# A minibinder for a DUF2141 domain-containing protein

The target was a DUF2141 domain-containing protein from Alphaproteobacteria.

Target sequence: MNMMTHALLATVLTTAMASQATAAEGAATLTLEIGSVAPTDGFLMVGLYNSEAGWNDGTAIAGTRAVVDGNQVTVVFADLPTGTYGVKMYHDVDADGEMDTNLMGIPSEPFAFSNNARGRFGPPEWTAAAFELSVDGSVHTISFE

Starting binder sequence: SEEAERLKREILEKVKELSKASGGERERLLEEVMRLLRRLLKVAESEEDKKRAYRSVKELGREVDEPDLEEEDAEVIGAVLNYWFMRNSQ

Modelled complex:
Amino acid sequence: MNMMTHALLATVLTTAMASQATAAEGAATLTLEIGSVAPTDGFLMVGLYNSEAGWNDGTAIAGTRAVVDGNQVTVVFADLPTGTYGVKMYHDVDADGEMDTNLMGIPSEPFAFSNNARGRFGPPEWTAAAFELSVDGSVHTISFE
Amino acid sequence: SEEAERLKREILEKVKELSKASGGERERLLEEVMRLLRRLLKVAESEEDKKRAYRSVKELGREVDEPDLEEEDAEVIGAVLNYWFMRNSQ
């Protein structure tokens, strides 16, 4: 085998690798722009989901605890495959694990979901909250209002 | 568990009654629904299979969605459920 034969094989592999690199699903970035956060204390507890099954049994594929230092918070999840995602979050205002309630014992901690979806008796259905993450990445806006 | 399933059936029956009630009867039924719900959620928190418990409570949420339920009552029930889901997600 001479050097020309090995060079041709390397060229073919390089071409195939370039094609695979353009389809690299683990290179996408999801940026969450989260607004109407009040009060401006505590933490946002953010969970990321990539399937209906995980959405429905409470199994996130990633999570983060973001400091609240204003009424807008940015959260970034890097190196994600392209595909379908959903987000659940709540605002843990005092981080003591205690539930804030009104006079009737009703919880008052804020929560929010991707697509600003709402559920009447729990989180919304996956189909309402699910969104697509493309190879170019995505900025997804969520509001607590 | 059998206790959880019994509590779910009782809650569903009481929510249907609540959706048709008014005045003091409505207030009494809401209090009973809330008592049953808190007991169910305590049982669910003690389950060894956390994923199954989560799915079971989510199924209850779908089943209590009565079309004639007053918005104020739905908001109360929904707030308790949403809080539980947030605290029991990973």

Every structure and binding outcome here was predicted by computer, and none was measured.

## Helix 4 and the target's aromatic residues

The first design made two substitutions in the binder's helix 4, Y83S and M86L. Y83 had rested on the target's M99 and P107, and M86 on its Y90, F111 and F113. Predicted binding was stronger, and this became the baseline. Both new residues kept those partners, and L86 added the target's K88 and M89. The binder's R87 also reached the target's E98 and M99, while R38 hydrogen-bonded to the backbone of the target's G105. The smaller serine may have let the helix settle closer.

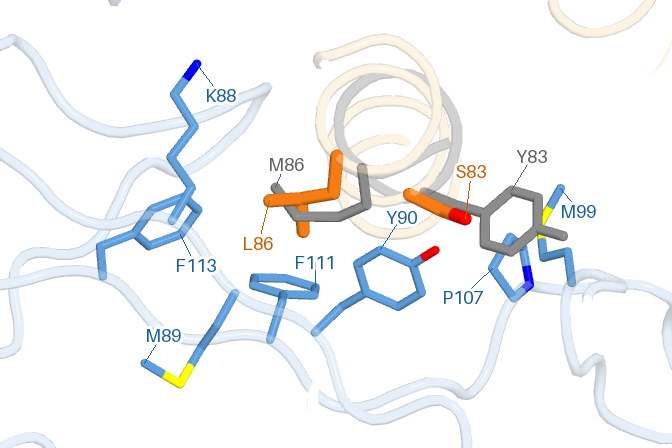
Y83S and M86L near the target's Y90, M99, P107, F111 and F113, with old side chains gray, new ones orange and target residues blue. In every panel, a dashed line is a polar contact in that particular model; some don't hold up in repeat predictions, and the text doesn't count them.

Next came G78E and L81V. G78 had grazed the target's R120 and F121, and L81 had leaned on F121. The pair was predicted to be severely damaging. E78 formed a salt bridge with the target's R118 and V81 still met F121, but helix 3 lost contacts with the target's D57 and G58. Giving glycine a side chain may have displaced the binder.

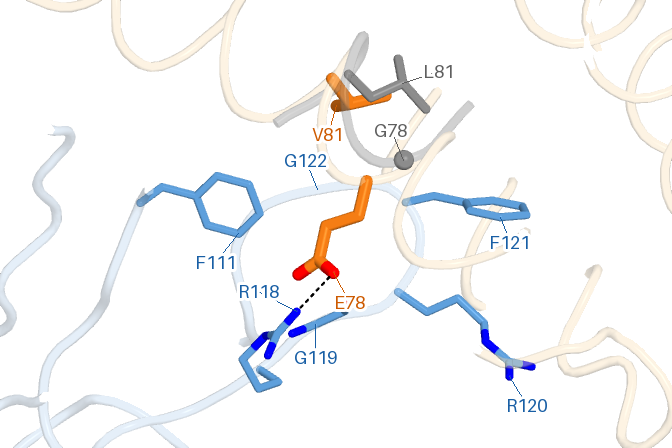
G78E and L81V beside the target's F111, R118 and F121.

V64I and L81F enlarged two residues that lay against the target's F121. This design was a far poorer predicted binder, with no reliable placement on the target. A second aromatic ring may have crowded the site.

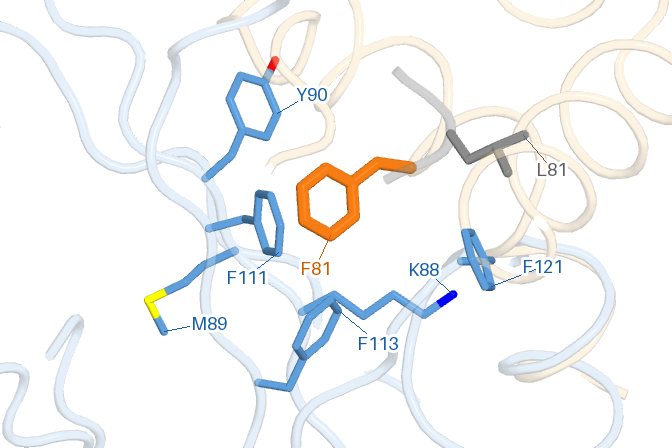
L81F, overlaid on the baseline pose, near the target's F111, F113 and F121.

R38I and S89M replaced two hydrogen-bonding residues: R38 had bonded to the target's G105, and S89 to its Y49 while touching G58. Predicted binding was much weaker. I38 only brushed G105, and M89 lay against the target's V46, K88 and Y90. The new packing apparently could not repay the lost bonds.

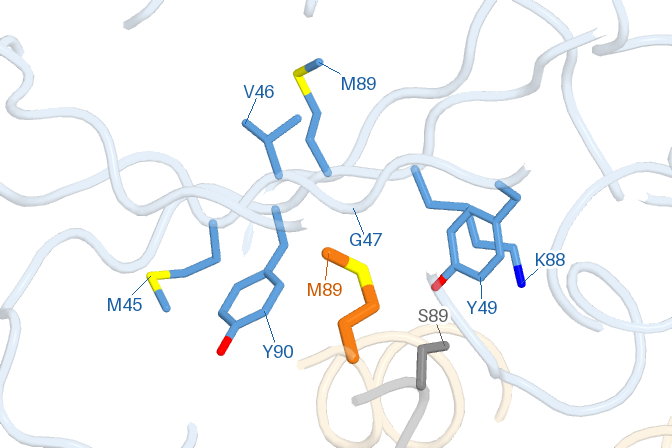
S89M among the target's V46, Y49, K88 and Y90.

V80L and L86Y followed. V80 had sat on the target's P107, and L86 on the patch around its Y90, F111 and F113. The result was a much poorer predicted binder. L80 scarcely reached P107, Y86 lost F113, and the binder's E71 lost its salt bridge to the target's R120. Extra bulk may have spoiled the fit.

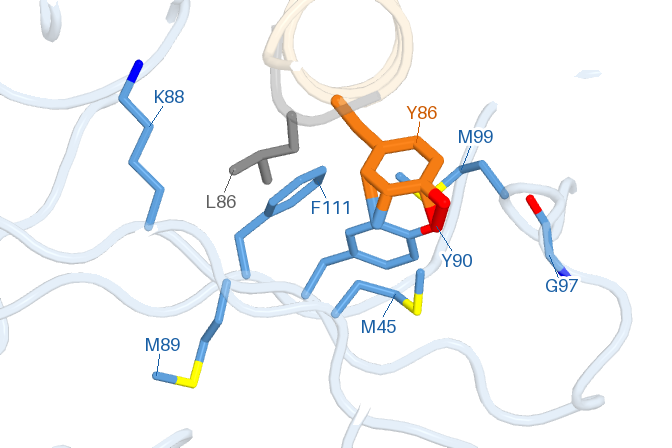
L86Y near the target's Y90, M99 and F111.

L69Q and F85S made two hydrophobic residues polar. L69 had touched the target's F121, and F85 had covered its G122 and P123. Predicted binding was far weaker, and the binder's position became uncertain. This loop probably needed nonpolar cover.

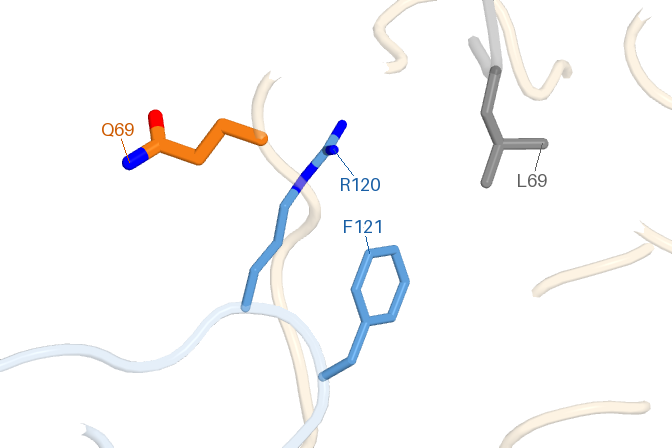
L69Q, overlaid on the baseline pose, beside the target's R120 and F121.

Another design paired V64S, at a contact with the target's F121, with L86Y, on its aromatic patch. Together they were predicted to be very damaging. S64 hardly met F121. Y86 hydrogen-bonded to the target's backbone at M45 and G47, but the binder's E71 salt bridge and S89 hydrogen bond disappeared. Both tyrosine designs lost the target's F113, suggesting an awkward fit for the ring.

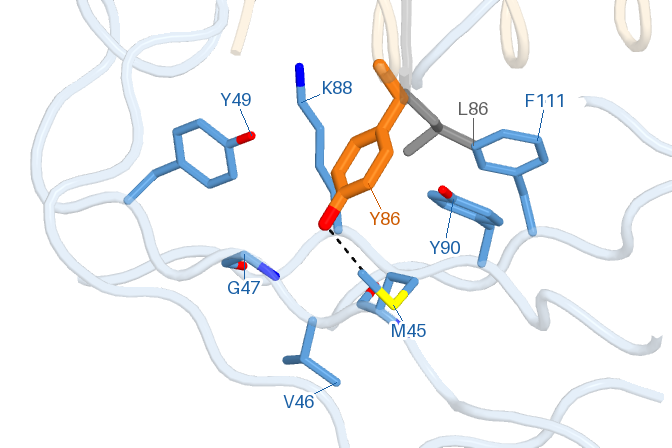
L86Y beside the target's M45, G47, K88, Y90 and F111.

## The target's loop from G97 to E109, and its surroundings

R38Q shortened the residue bonded to the target's G105, while I77R put a charge where isoleucine had met its F121. Predicted binding was much weaker, and no dependable complex emerged. Burying arginine's charge at that hydrophobic contact could have been costly.

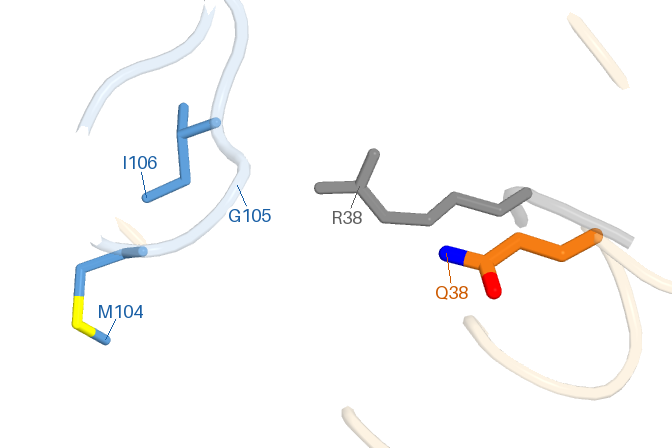
R38Q, overlaid on the baseline pose, near the target's M104, G105 and I106.

K51L and R87E came next. K51 had touched the target's D57. R87 had lain along its Y90 and M99, bonded to the E98 backbone and formed a salt bridge with E109. This was a far poorer predicted binder. L51 still touched D57, but E87 held no lasting contact, plausibly because the acidic loop repelled it.

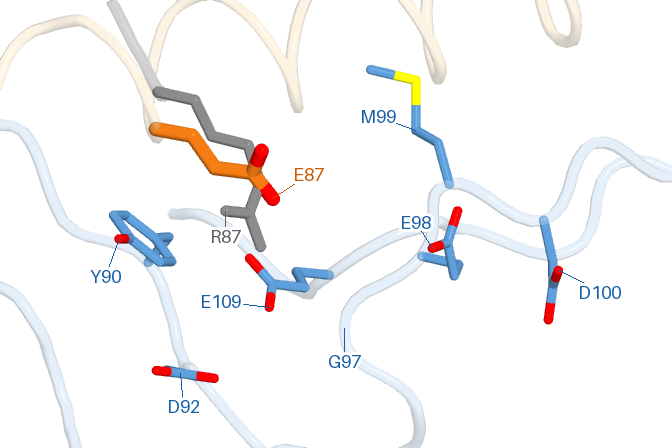
R87E facing the target's D92, E98, D100 and E109.

S83L and L86Q changed the contacts with the target's M99 and P107 and with its aromatic patch, respectively. Predicted binding was weaker. L83 only skimmed the target's N102, L103 and S108, while Q86 kept Y90 and F111 but lost F113. Contacts with the target's G105, I106 and F121 also went. A bulkier 83 or a polar 86 may have unsettled the helix.

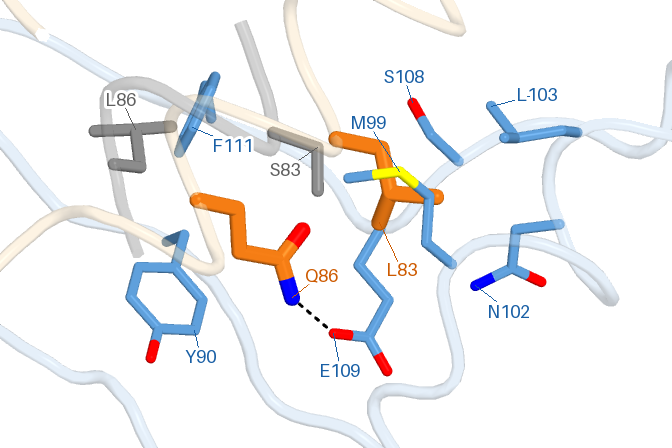
S83L and L86Q near the target's Y90, L103, S108 and F111.

R38N and R87F removed the arginines that had reached the target's G105 and its E98 and E109. The combination was predicted to be highly damaging. N38 barely reached G105, and F87 lay against the target's Y90 and G97 to M99 without polar bonds. Packing alone seemed a poor replacement for the arginines' interactions.

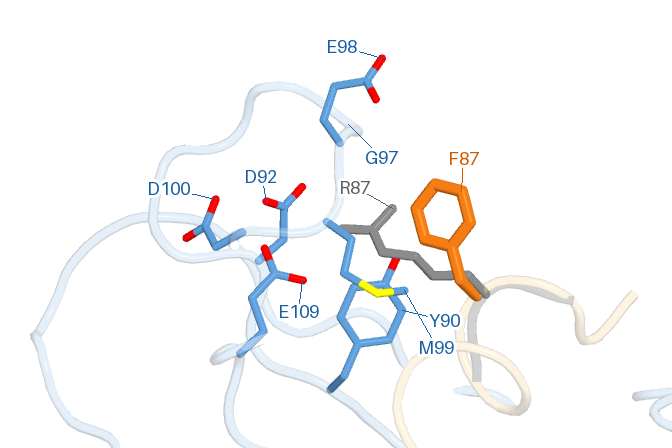
R87F against the target's Y90, G97, E98 and M99.

## Around the target's F121 and the neighbouring helices

V64I and I77V added a carbon to one contact with the target's F121 and took one from another. The design was a better predicted binder and became the baseline. Both residues still met F121, while the binder's L69 drew away. The contacts did not explain the gain, though the swap may have refined the fit around the ring.

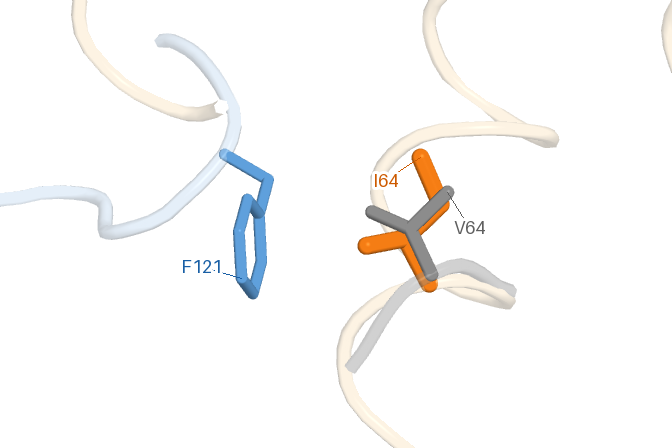
V64I beside the target's F121.

In the design with L69I and V77M, the old leucine had only grazed the target's R120 and F121, whereas the valine had pressed on F121. Predicted binding was far weaker. Neither replacement kept a stable contact, and the binder's N82 lost a hydrogen bond to the target's G119. Methionine may have been too long for this spot.

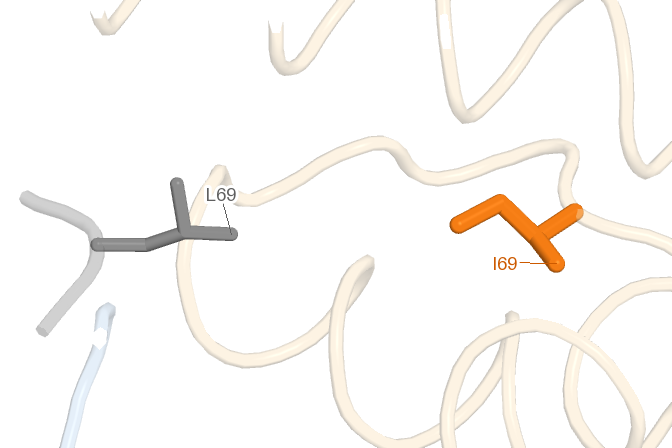
L69I, with the baseline binder overlaid on the new pose and no target residue close enough to draw.

K51T and L81A shortened side chains that had touched the target's D57 and T59, and its F121, respectively. They were predicted to be severely damaging, and the binding arrangement became unreliable. Alanine may have left a gap beside F121.

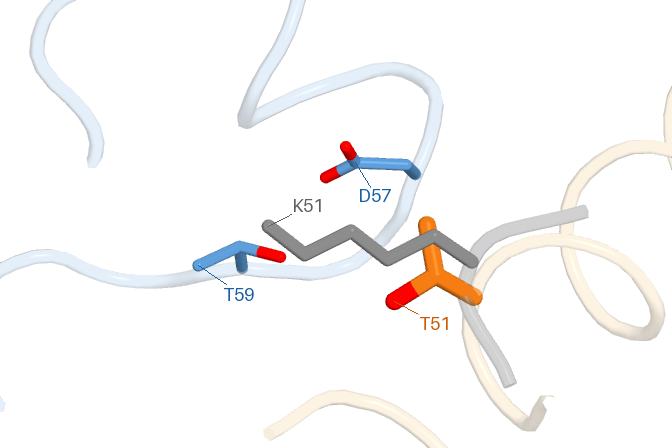
K51T near the target's D57 and T59.

L86R and R87M moved a positive charge one position back. L86 had occupied the target's aromatic patch, and R87 had bonded to its G97, E98 and E109. Predicted binding was much weaker, with no trustworthy pose. The likely problem was a charge placed on hydrophobic surface and withdrawn from its acidic partner.

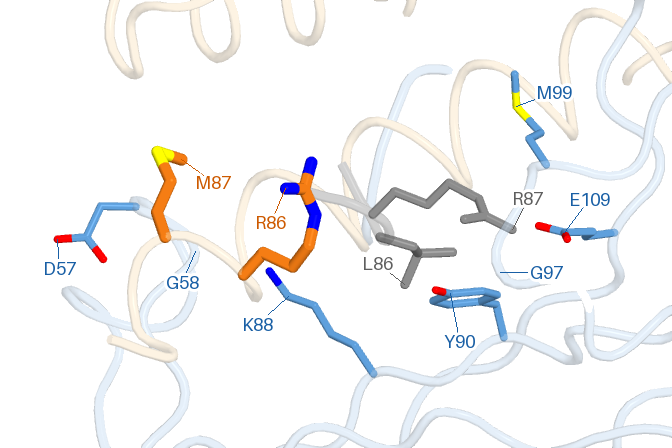
L86R and R87M, overlaid on the baseline pose, near the target's K88, Y90, M99 and E109.

K58L and N82M made two polar positions hydrophobic. K58 had touched the target's N56, while N82 had met its F111 and G122 and bonded to the G119 backbone. The pair was predicted to be advantageous and was carried forward as the baseline. L58 kept N56. M82 gave up the hydrogen bond but spread across the target's F111, F113, G119, G122 and P123. Burying more nonpolar surface plausibly helped, although the two substitutions were never separated.

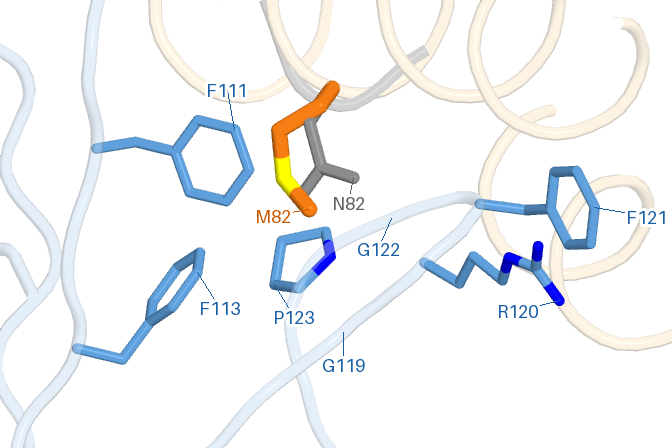
N82M among the target's F111, F113, G119, G122 and P123.

## The aromatic patch and the interface rim

V77I and L86M restored two starting residues. V77 had touched the target's F121, and L86 its Y90, F111 and F113. The pair was predicted to be tolerated, with essentially no change, so the baseline stayed. Both kept their partners, and M86 added the target's K88 and M89. These similar side chains seemed interchangeable here, hinting that the earlier gains owed more to Y83S and V64I.

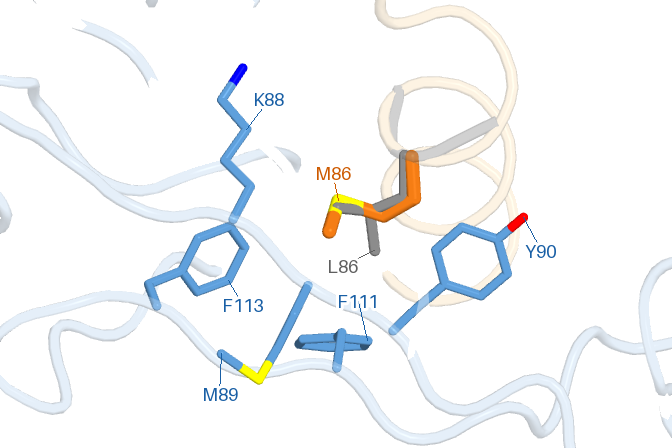
L86M against the target's K88, M89, Y90, F111 and F113.

M82T and R87F altered the methionine spanning the target's F111, F113 and G119 to P123, and the arginine bonded to its acidic loop. This design was a poorer predicted binder. T82 gained a hydrogen bond to the target's G122 but lost G119 and P123, and F87 made no polar bonds. Reduced reach and the missing salt bridge could each have contributed.

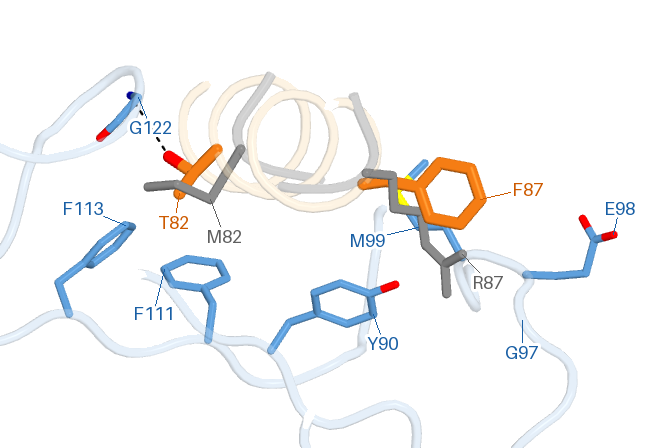
M82T and R87F near the target's E98, M99, F111, F113 and G122.

E32Q changed a residue with no persistent target contact, and R62K changed one salt-bridged to the target's E125. Predicted binding was about the same, and the baseline was retained. Q32 stayed clear of the target and K62 preserved the bridge, suggesting that either positive side chain could serve.

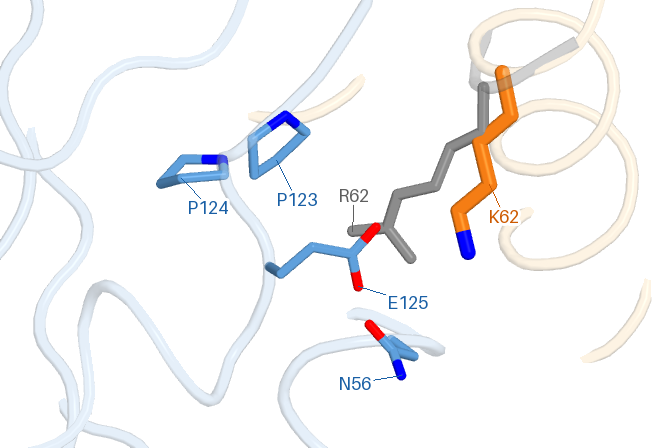
R62K near the target's P124 and E125.

## The whole interface

The best design carried K58L, V64I, I77V, N82M, Y83S and M86L. Its predicted binding was far stronger than the starting design's, and its interface was modelled with confidence.

Final binder sequence: SEEAERLKREILEKVKELSKASGGERERLLEEVMRLLRRLLKVAESEEDKKRAYRSVLELGREIDEPDLEEEDAEVVGAVLMSWFLRNSQ

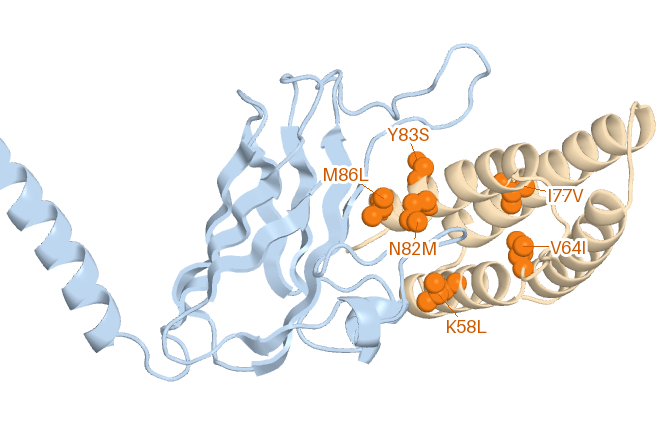
The final complex, with the target pale blue, the binder pale orange and the substituted side chains as orange spheres.

Because the substitutions came in pairs, preferences at single positions remained inferences. The predictions favored a closely fitted hydrophobic core. Around the target's F121, that meant isoleucine at binder position 64, valine or isoleucine at 77, and leucine at 81. The target's Y90, F111 and F113 suited leucine or methionine at 86, with methionine at 82 extending toward G122 and P123, which the binder's F85 also covered. Valine at 80 and a small serine at 83 accommodated the target's P107.

At the rim, the predictions favored keeping the binder's R87 for the target's E109 and nearby backbone, S89 for its Y49, and a positive residue at 62 for its E125. On helix 3, K51, Y54, R55 and L58 met the target's N56 to T59. Every design replacing the binder's R38 also fared much worse.

The predictions argued against charged or polar replacements in the core, tyrosine at 86, glutamate in place of G78, and larger or smaller residues at 81. New hydrogen bonds or salt bridges did not rescue designs that lost the surrounding fit.